# Designing a nanobody against an SCP domain protein from Adineta ricciae

The target is an SCP domain-containing protein from Adineta ricciae, possibly just one domain of it: MFKQVFCVLFGMLMLSALSYGKSSKLRPSTNEDDDANLIDLKGKNEEFEKQLLRAHNDLRARHCVSPLRLDKDLSRRAQQQAQRLADSNGMSQSRPSDLGQNMFMKSVFGGRTNEKIHGDEVANEWYRGGKSYNYNRGGFSMETGSFTQLVWKNSQRIGVGIAYTADGQTEYVIAYYSPPGNFGNQYRENVLPAKC

The starting nanobody, numbered sequentially rather than by an antibody scheme: QVQLVESGGGVVQAGGSLRLSCAASGSTLSSFTVAWYRQAPGNVRRLVAAIRQYTGKTNYEDSVRGRFTISRDNAENTVSLQMNSLKPEDTAIYYCNVFGGGGSRDDDWNSWGQGTQVTVSS

Folding the sequences together gives this model.
Amino acid sequence: MFKQVFCVLFGMLMLSALSYGKSSKLRPSTNEDDDANLIDLKGKNEEFEKQLLRAHNDLRARHCVSPLRLDKDLSRRAQQQAQRLADSNGMSQSRPSDLGQNMFMKSVFGGRTNEKIHGDEVANEWYRGGKSYNYNRGGFSMETGSFTQLVWKNSQRIGVGIAYTADGQTEYVIAYYSPPGNFGNQYRENVLPAKC
Amino acid sequence: QVQLVESGGGVVQAGGSLRLSCAASGSTLSSFTVAWYRQAPGNVRRLVAAIRQYTGKTNYEDSVRGRFTISRDNAENTVSLQMNSLKPEDTAIYYCNVFGGGGSRDDDWNSWGQGTQVTVSS
């Protein structure tokens, strides 16, 4: 039942994730339906979003920069891109000109672990590229670009998308950042040492 | 810009071997997850094998496991796909691509190359 504007709920988190692509607007009634069930939540994707946001903000705090805030419009855009990656098996790797982006892919072909990726693992992989970052010189490299975007001081908002190939064997994650990081000569002022 | 170039394809008899190479200009591959894909005529491009950034852990599609080996050569800045015990169904154009790295506004890299043709005759 959908009258909602307000889209909500629990126990059906996996179904909420599935029906999200079909329309999760099932009911507007608000009686025993817990309105908290429809907060900005799309089931499993919401939990992953929270994990990834928290991991970003823990790492950003080490670098003396303000926490990011989750942005629903950015998450909708990130989810669309993650789905395009999953549907194209990684072929549609574009970046909007107005946003920063981090991407992650994990394949589990015949692997022993079929567990869903945790947001901490994704953030830490993006952060690990910073081991080779030279703070005195600054600048972009493909090895460090995920790290510099993650800790970019002037980025304020993040959106998160996660999608799976139809066979469930490959996960794709997109994070979008606004304002975008990794501007030409702004690295030294936006990528601070880990001194907090 | 980063450009990926695949090489090493060719025509080989069933049971034979080929070694493909993926090279990048303008970047160091050792810090990226690198994946090989293949596309047979009339089919979608499919993921074949990947090697994870930093850990070097590898994964393979079931039909190639035990026959194909993805490896990284840091000295040559390449990622290779050794293909043994080739079968006619391995016939395809093979492509490599990378994952990881944050995009600079000025550094746009993500484009597919022409690939390298592998043809396995019976």

All structures and effects on binding here are computed predictions, not measurements.

Trial 1. Q: Does changing the binder's phenylalanine 99 to leucine make it less sticky toward the target? A: Yes, it is predicted to be less sticky. Phe99, in the CDR3 loop, rests against the target's Gly90, Gln93, Met105 and Tyr172, where a loop meets the strands. With leucine, no reliable binding arrangement emerges. Leucine is hydrophobic too, but may lack the reach to fill this space. The starting sequence remains the working design.

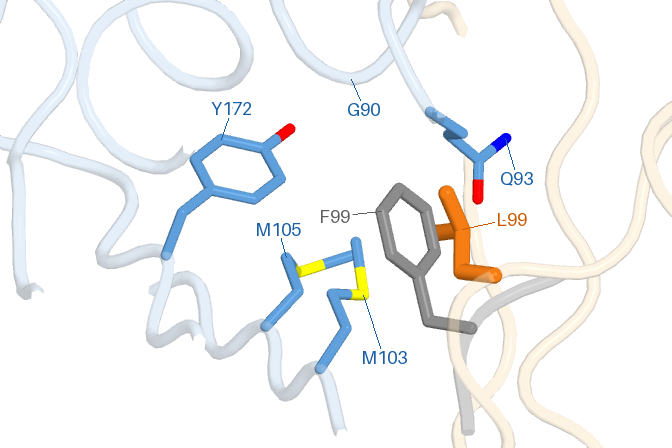
Phenylalanine 99 to leucine near the target's Gln93, Met105 and Tyr172, with the old side chain gray, the new one orange and target residues blue. Throughout, dashed lines are the polar contacts of just the one model drawn; the discussion ignores those that don't recur across predictions.

Trial 2. Q: Does replacing phenylalanine 32 with isoleucine and phenylalanine 99 with methionine weaken or strengthen the grip? A: Neither, the predicted grip is essentially unchanged. In CDR1, Ile32 touches the target's Met142 as Phe32 did. Met99 keeps the contact with the target's Met105 and trades the others for Met103. The binder's framework gains contacts around the target's Asn89 to Gln93 but lets go of Phe109. Long, flexible methionine may reach where leucine cannot, though it is not tested alone. Neither replacement is kept.

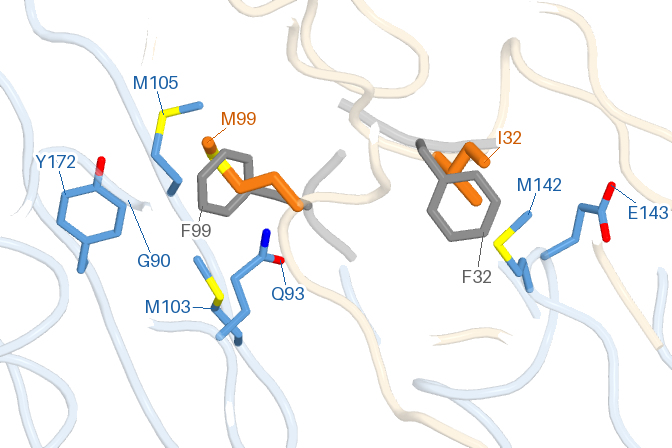
Phenylalanine 32 to isoleucine and phenylalanine 99 to methionine, with the target's Met103, Met105 and Met142.

Trial 3. Q: Suppose we change tyrosine 54 to valine and phenylalanine 99 to valine. Is that an upgrade for binding? A: No, a predicted downgrade. Tyr54, in CDR2, lies against Arg128 and Gly129 on a target helix and hydrogen bonds to the Gly129 backbone. The variant cannot be placed on the target with confidence. Short, branched valine probably covers too little surface, but either position could be responsible. The working design stands.

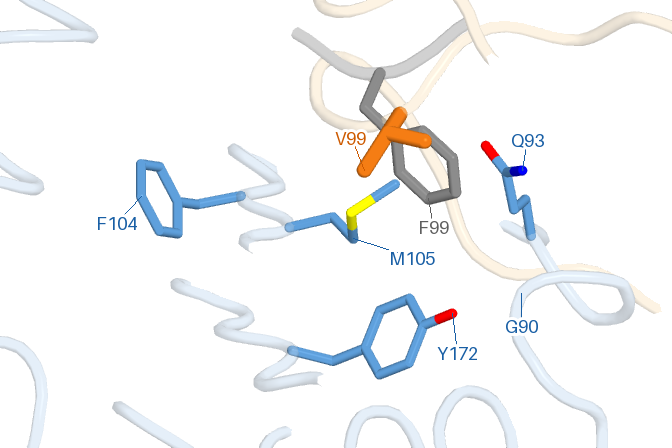
Phenylalanine 99 to valine, laid onto the earlier design's pose beside the target's Gln93, Met105 and Tyr172.

Trial 4. Q: Is a variant with tyrosine 54 to asparagine and glycine 102 to leucine worth synthesizing for tighter binding? A: No, it is expected to bind worse. Asparagine removes the ring that lay on the target helix. In CDR3, Gly102 hydrogen bonds through its backbone to the target's Ser146, a close approach that leucine could obstruct. No dependable complex is predicted, so the two effects cannot be separated, and both replacements are dropped.

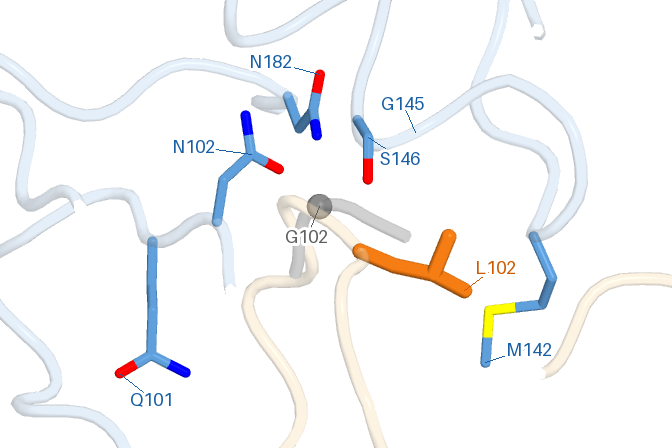
Glycine 102 to leucine near the target's Asn102, Gly145 and Ser146.

Trial 5. Q: With tyrosine 54 to arginine, does the binder become less sticky? A: Yes, less sticky in the prediction. The ring's contacts with the target's Arg128 and Gly129 give way to an uncertain placement of the whole binder. Glycine leaves a flat patch on a helix that suits an aromatic ring. Arginine probably covers it poorly, and it brings a positive charge near the target's Arg128. Tyrosine stays.

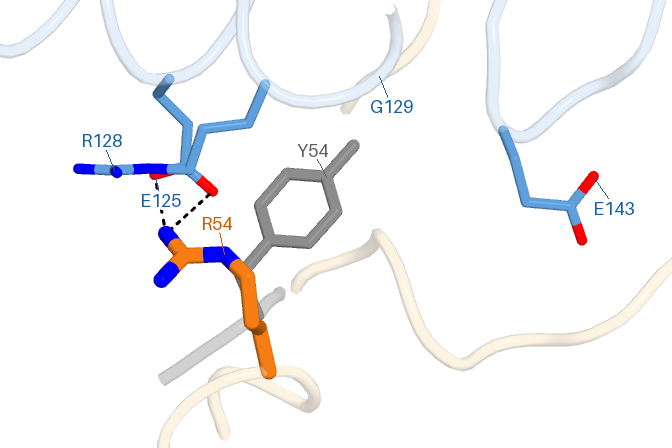
Tyrosine 54 to arginine beside the target's Glu125, Arg128 and Gly129.

Trial 6. Q: Do phenylalanine 99 to proline and tryptophan 109 to glycine weaken or strengthen the grip? A: They are predicted to weaken it. CDR3 gives up both the ring against the target's Met105 and Tyr172 and the ring against its Met142, and the variant finds no convincing position. Lost hydrophobic surface could explain this, as could a reshaped loop, since proline restricts the backbone and glycine loosens it. Neither is carried forward.

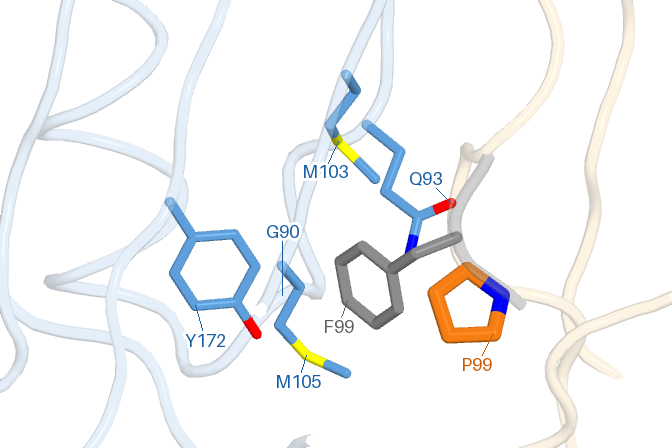
Phenylalanine 99 to proline near the target's Met103, Met105 and Tyr172.

Trial 7. Q: Would arginine 52 to aspartate be an upgrade for binding? A: No, it is modelled as a downgrade. Arg52, in CDR2, forms salt bridges with the target's Glu121 and Glu125, while sitting close to the like charge of Lys106. Aspartate leaves the binding arrangement unresolved. It might suit the lysine, but repulsion from the glutamates plausibly outweighs that. The working design is unchanged.

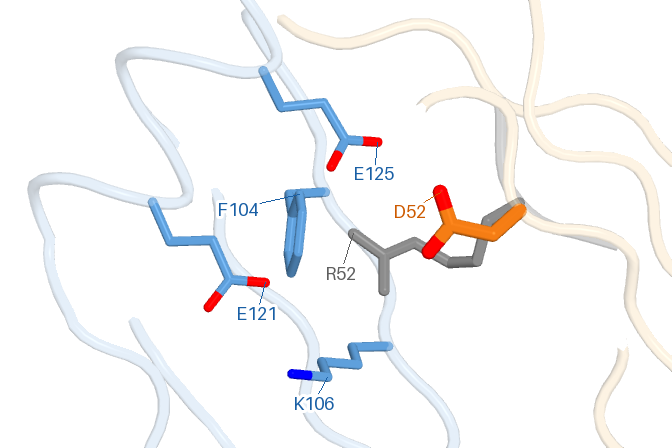
Arginine 52 to aspartate, laid onto the earlier design's pose near the target's Lys106, Glu121 and Glu125.

Trial 8. Q: Is a variant with serine 31 to alanine and tyrosine 54 to phenylalanine worth making? A: Yes, it is predicted to bind better. In CDR1, Ala31 touches the target's Glu143 just as serine did. Phe54 keeps the ring on the target's Arg128 and Gly129 and gives up the hydrogen bond, which suggests the ring matters more than the hydroxyl. The contacts do not explain the gain, and neither replacement can be credited alone. Both enter the working design.

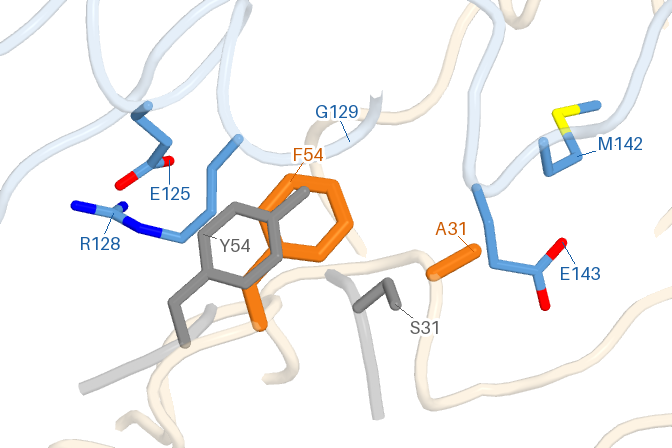
Serine 31 to alanine and tyrosine 54 to phenylalanine, with the target's Arg128, Gly129 and Glu143.

Trial 9. Q: Does arginine 52 to glutamine make the binder less sticky? A: No, it is predicted to become much stickier. In the working design, Arg52 hydrogen bonds to the target's Met105 backbone and forms a salt bridge with Glu125. Glutamine keeps only the hydrogen bond, and the binder shifts. Its Leu47 now meets the target's Ser107, Phe54 reaches Glu125, and the Gly103 backbone bonds to Asn102, while Gln53 and Phe99 ease away from the target's Glu125 and Gln93, respectively. A smaller, neutral side chain may let the binder settle better without the repulsion aspartate would bring. Gln52 is kept.

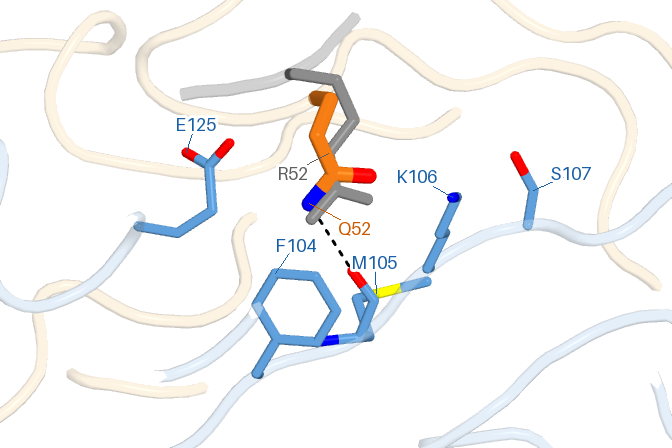
Arginine 52 to glutamine near the target's Met105, Lys106 and Glu125.

Trial 10. Q: Does glycine 103 to threonine weaken or strengthen the grip? A: It greatly weakens the predicted grip. The backbone of Gly103, in CDR3, hydrogen bonds to the target's Gln101, Asn102 and Asn182. Threonine retains only the bond to Asn182, and contacts elsewhere are reshuffled. Its branched side chain probably keeps the loop from lying close to the target strand, or disfavors a backbone shape that comes easily to glycine. Glycine stays.

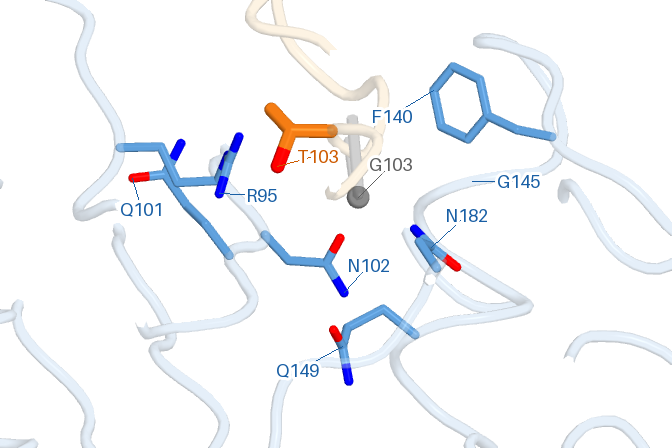
Glycine 103 to threonine near the target's Gln101, Asn102 and Asn182.

Trial 11. Q: Suppose we swap glycine 101 to tryptophan. Is that an upgrade? A: No, a large downgrade in the prediction. Gly101, in CDR3, only grazes the target's Met142, whereas tryptophan presses against both Met103 and Met142. But the binder shifts, and despite some new contacts it loses others, including the hydrogen bonds from its framework Tyr37 to the target's Tyr172 and from Arg45 to Asn89. The added packing seems to cost the wider fit, and the replacement is dropped.

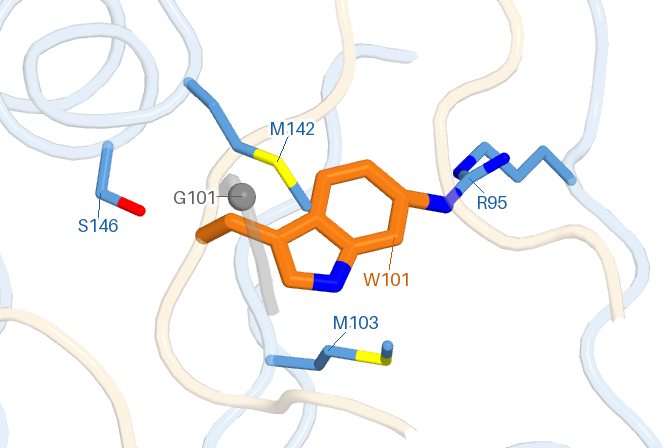
Glycine 101 to tryptophan with the target's Met103 and Met142.

Trial 12. Q: Is asparagine 110 to threonine worth synthesizing for tighter binding? A: No, it is expected to bind worse. Asn110, late in CDR3, hydrogen bonds to the target's Gly90 backbone. Threonine rests against the target's Gln93 instead, and the binder's neighboring Trp109 loses touch with the target's Leu85, among other losses. Asparagine's longer polar reach may help anchor this end of the loop. It stays in the working design.

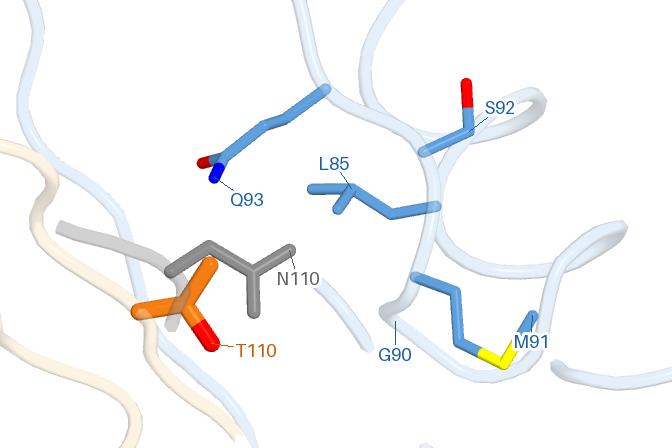
Asparagine 110 to threonine near the target's Leu85, Gly90 and Gln93.

Trial 13. Q: With glycine 101 to serine and serine 104 to proline, does the binder become less sticky? A: Yes, far less sticky by prediction. Ser101 goes beyond glycine's faint contact, touching the target's Gly145 and bonding through its backbone to Ser146. Pro104 keeps serine's contact with the target's Phe140, loses Met142 and adds a backbone bond to Arg95. The binder shifts, losing the same framework bonds as in trial 11. This stretch of CDR3 may need its original backbone shape, though either replacement could be the cause. Neither is kept.

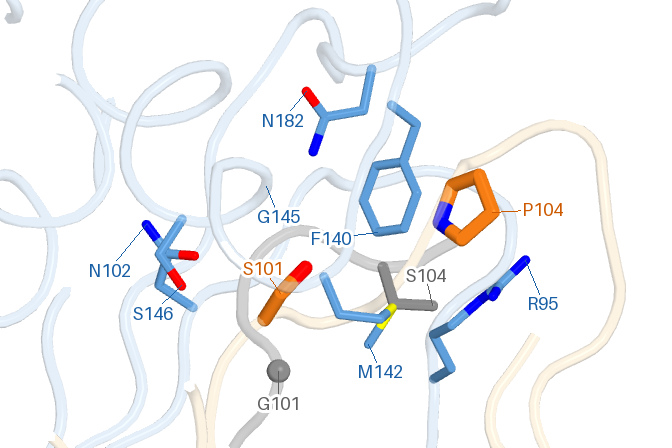
Glycine 101 to serine and serine 104 to proline, with the target's Arg95, Phe140, Gly145 and Ser146.

Trial 14. Q: Does arginine 105 to tyrosine weaken or strengthen the grip? A: It is predicted to weaken it sharply. Arg105, in CDR3, lies along the target's Asn182 and Phe183, with its backbone bonded to the similarly charged Arg95. Tyrosine removes that charge conflict, keeps the bond and Phe183, and trades Asn182 for Pro180. Yet the binder moves, breaking the salt bridge between its Arg46 and the target's Asp167. The local contacts offer little explanation, though a rigid ring may fit less well than a flexible chain. Arginine stays.

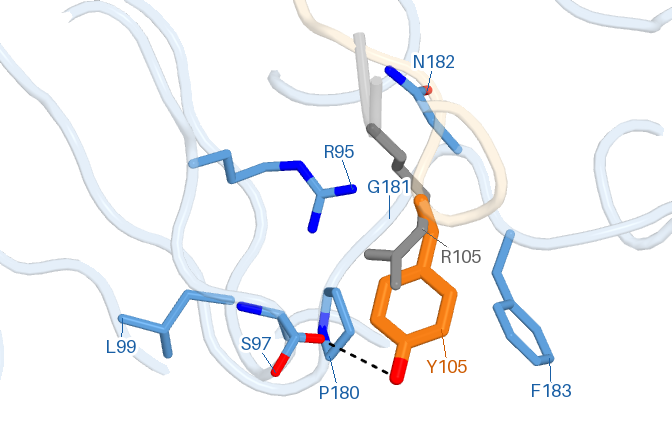
Arginine 105 to tyrosine near the target's Arg95, Pro180, Asn182 and Phe183.

Trial 15. Q: Would glutamine 53 to arginine be an upgrade for binding? A: Yes, a predicted upgrade. Gln53, in CDR2, hardly reaches the target's Glu125. Arginine lies against it and hydrogen bonds to the target's Ser146 and the backbones of Met142 and Glu143. The binder's Gln52 also gains a bond to Glu125, and its Gly101 pairs with the target's Met103 backbone, although Tyr37 loses its bond to the target's Tyr172. Arginine's length and hydrogen bond donors seem well suited to bridging this acidic helix and loop. The replacement is kept.

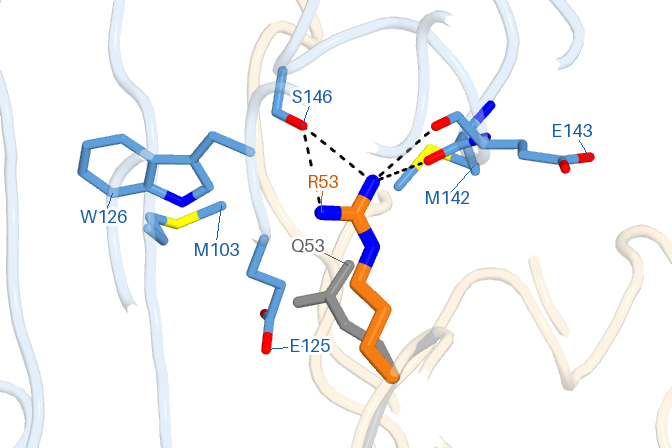
Glutamine 53 to arginine with the target's Glu125, Met142, Glu143 and Ser146.

The best design overall combines serine 31 to alanine, arginine 52 to glutamine, glutamine 53 to arginine and tyrosine 54 to phenylalanine. It has a confidently modelled interface and is predicted to bind far better than the starting nanobody.

Its sequence is: QVQLVESGGGVVQAGGSLRLSCAASGSTLSAFTVAWYRQAPGNVRRLVAAIQRFTGKTNYEDSVRGRFTISRDNAENTVSLQMNSLKPEDTAIYYCNVFGGGGSRDDDWNSWGQGTQVTVSS

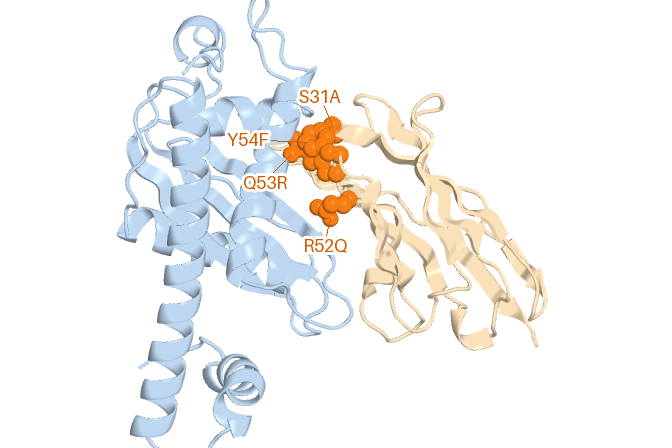
The whole final complex, with the target pale blue, the binder pale orange and the side chains that differ from the start as orange spheres.

So what does this target want from a binder? In CDR2, the predictions favor neutral, polar glutamine at 52, bonding to the target's Met105 backbone and Glu125. They favor a long hydrogen bond donor, arginine, at 53, and an aromatic ring at 54 over the target's Arg128 and Gly129. In CDR1, Ala31 and Phe32 sit against the target's Met142.

In CDR3, the predictions favor a large hydrophobic side chain at 99 against the target's Met103, Met105 and Tyr172. Phenylalanine serves, and methionine may too. Glycines at 101 to 103 appear to let the backbone bond closely to the target's Gln101 to Met103 strand and Ser146, although 102 is never tested alone. Arg105 and Asn110 are worth preserving, and Trp109 adds hydrophobic contact with the target's Leu85 and Met103.

The predictions argue against aspartate at 52, arginine at 54, shorter side chains at 99 and added bulk in the glycine run. New local contacts count for little here when they appear to pull the rest of the binder out of place.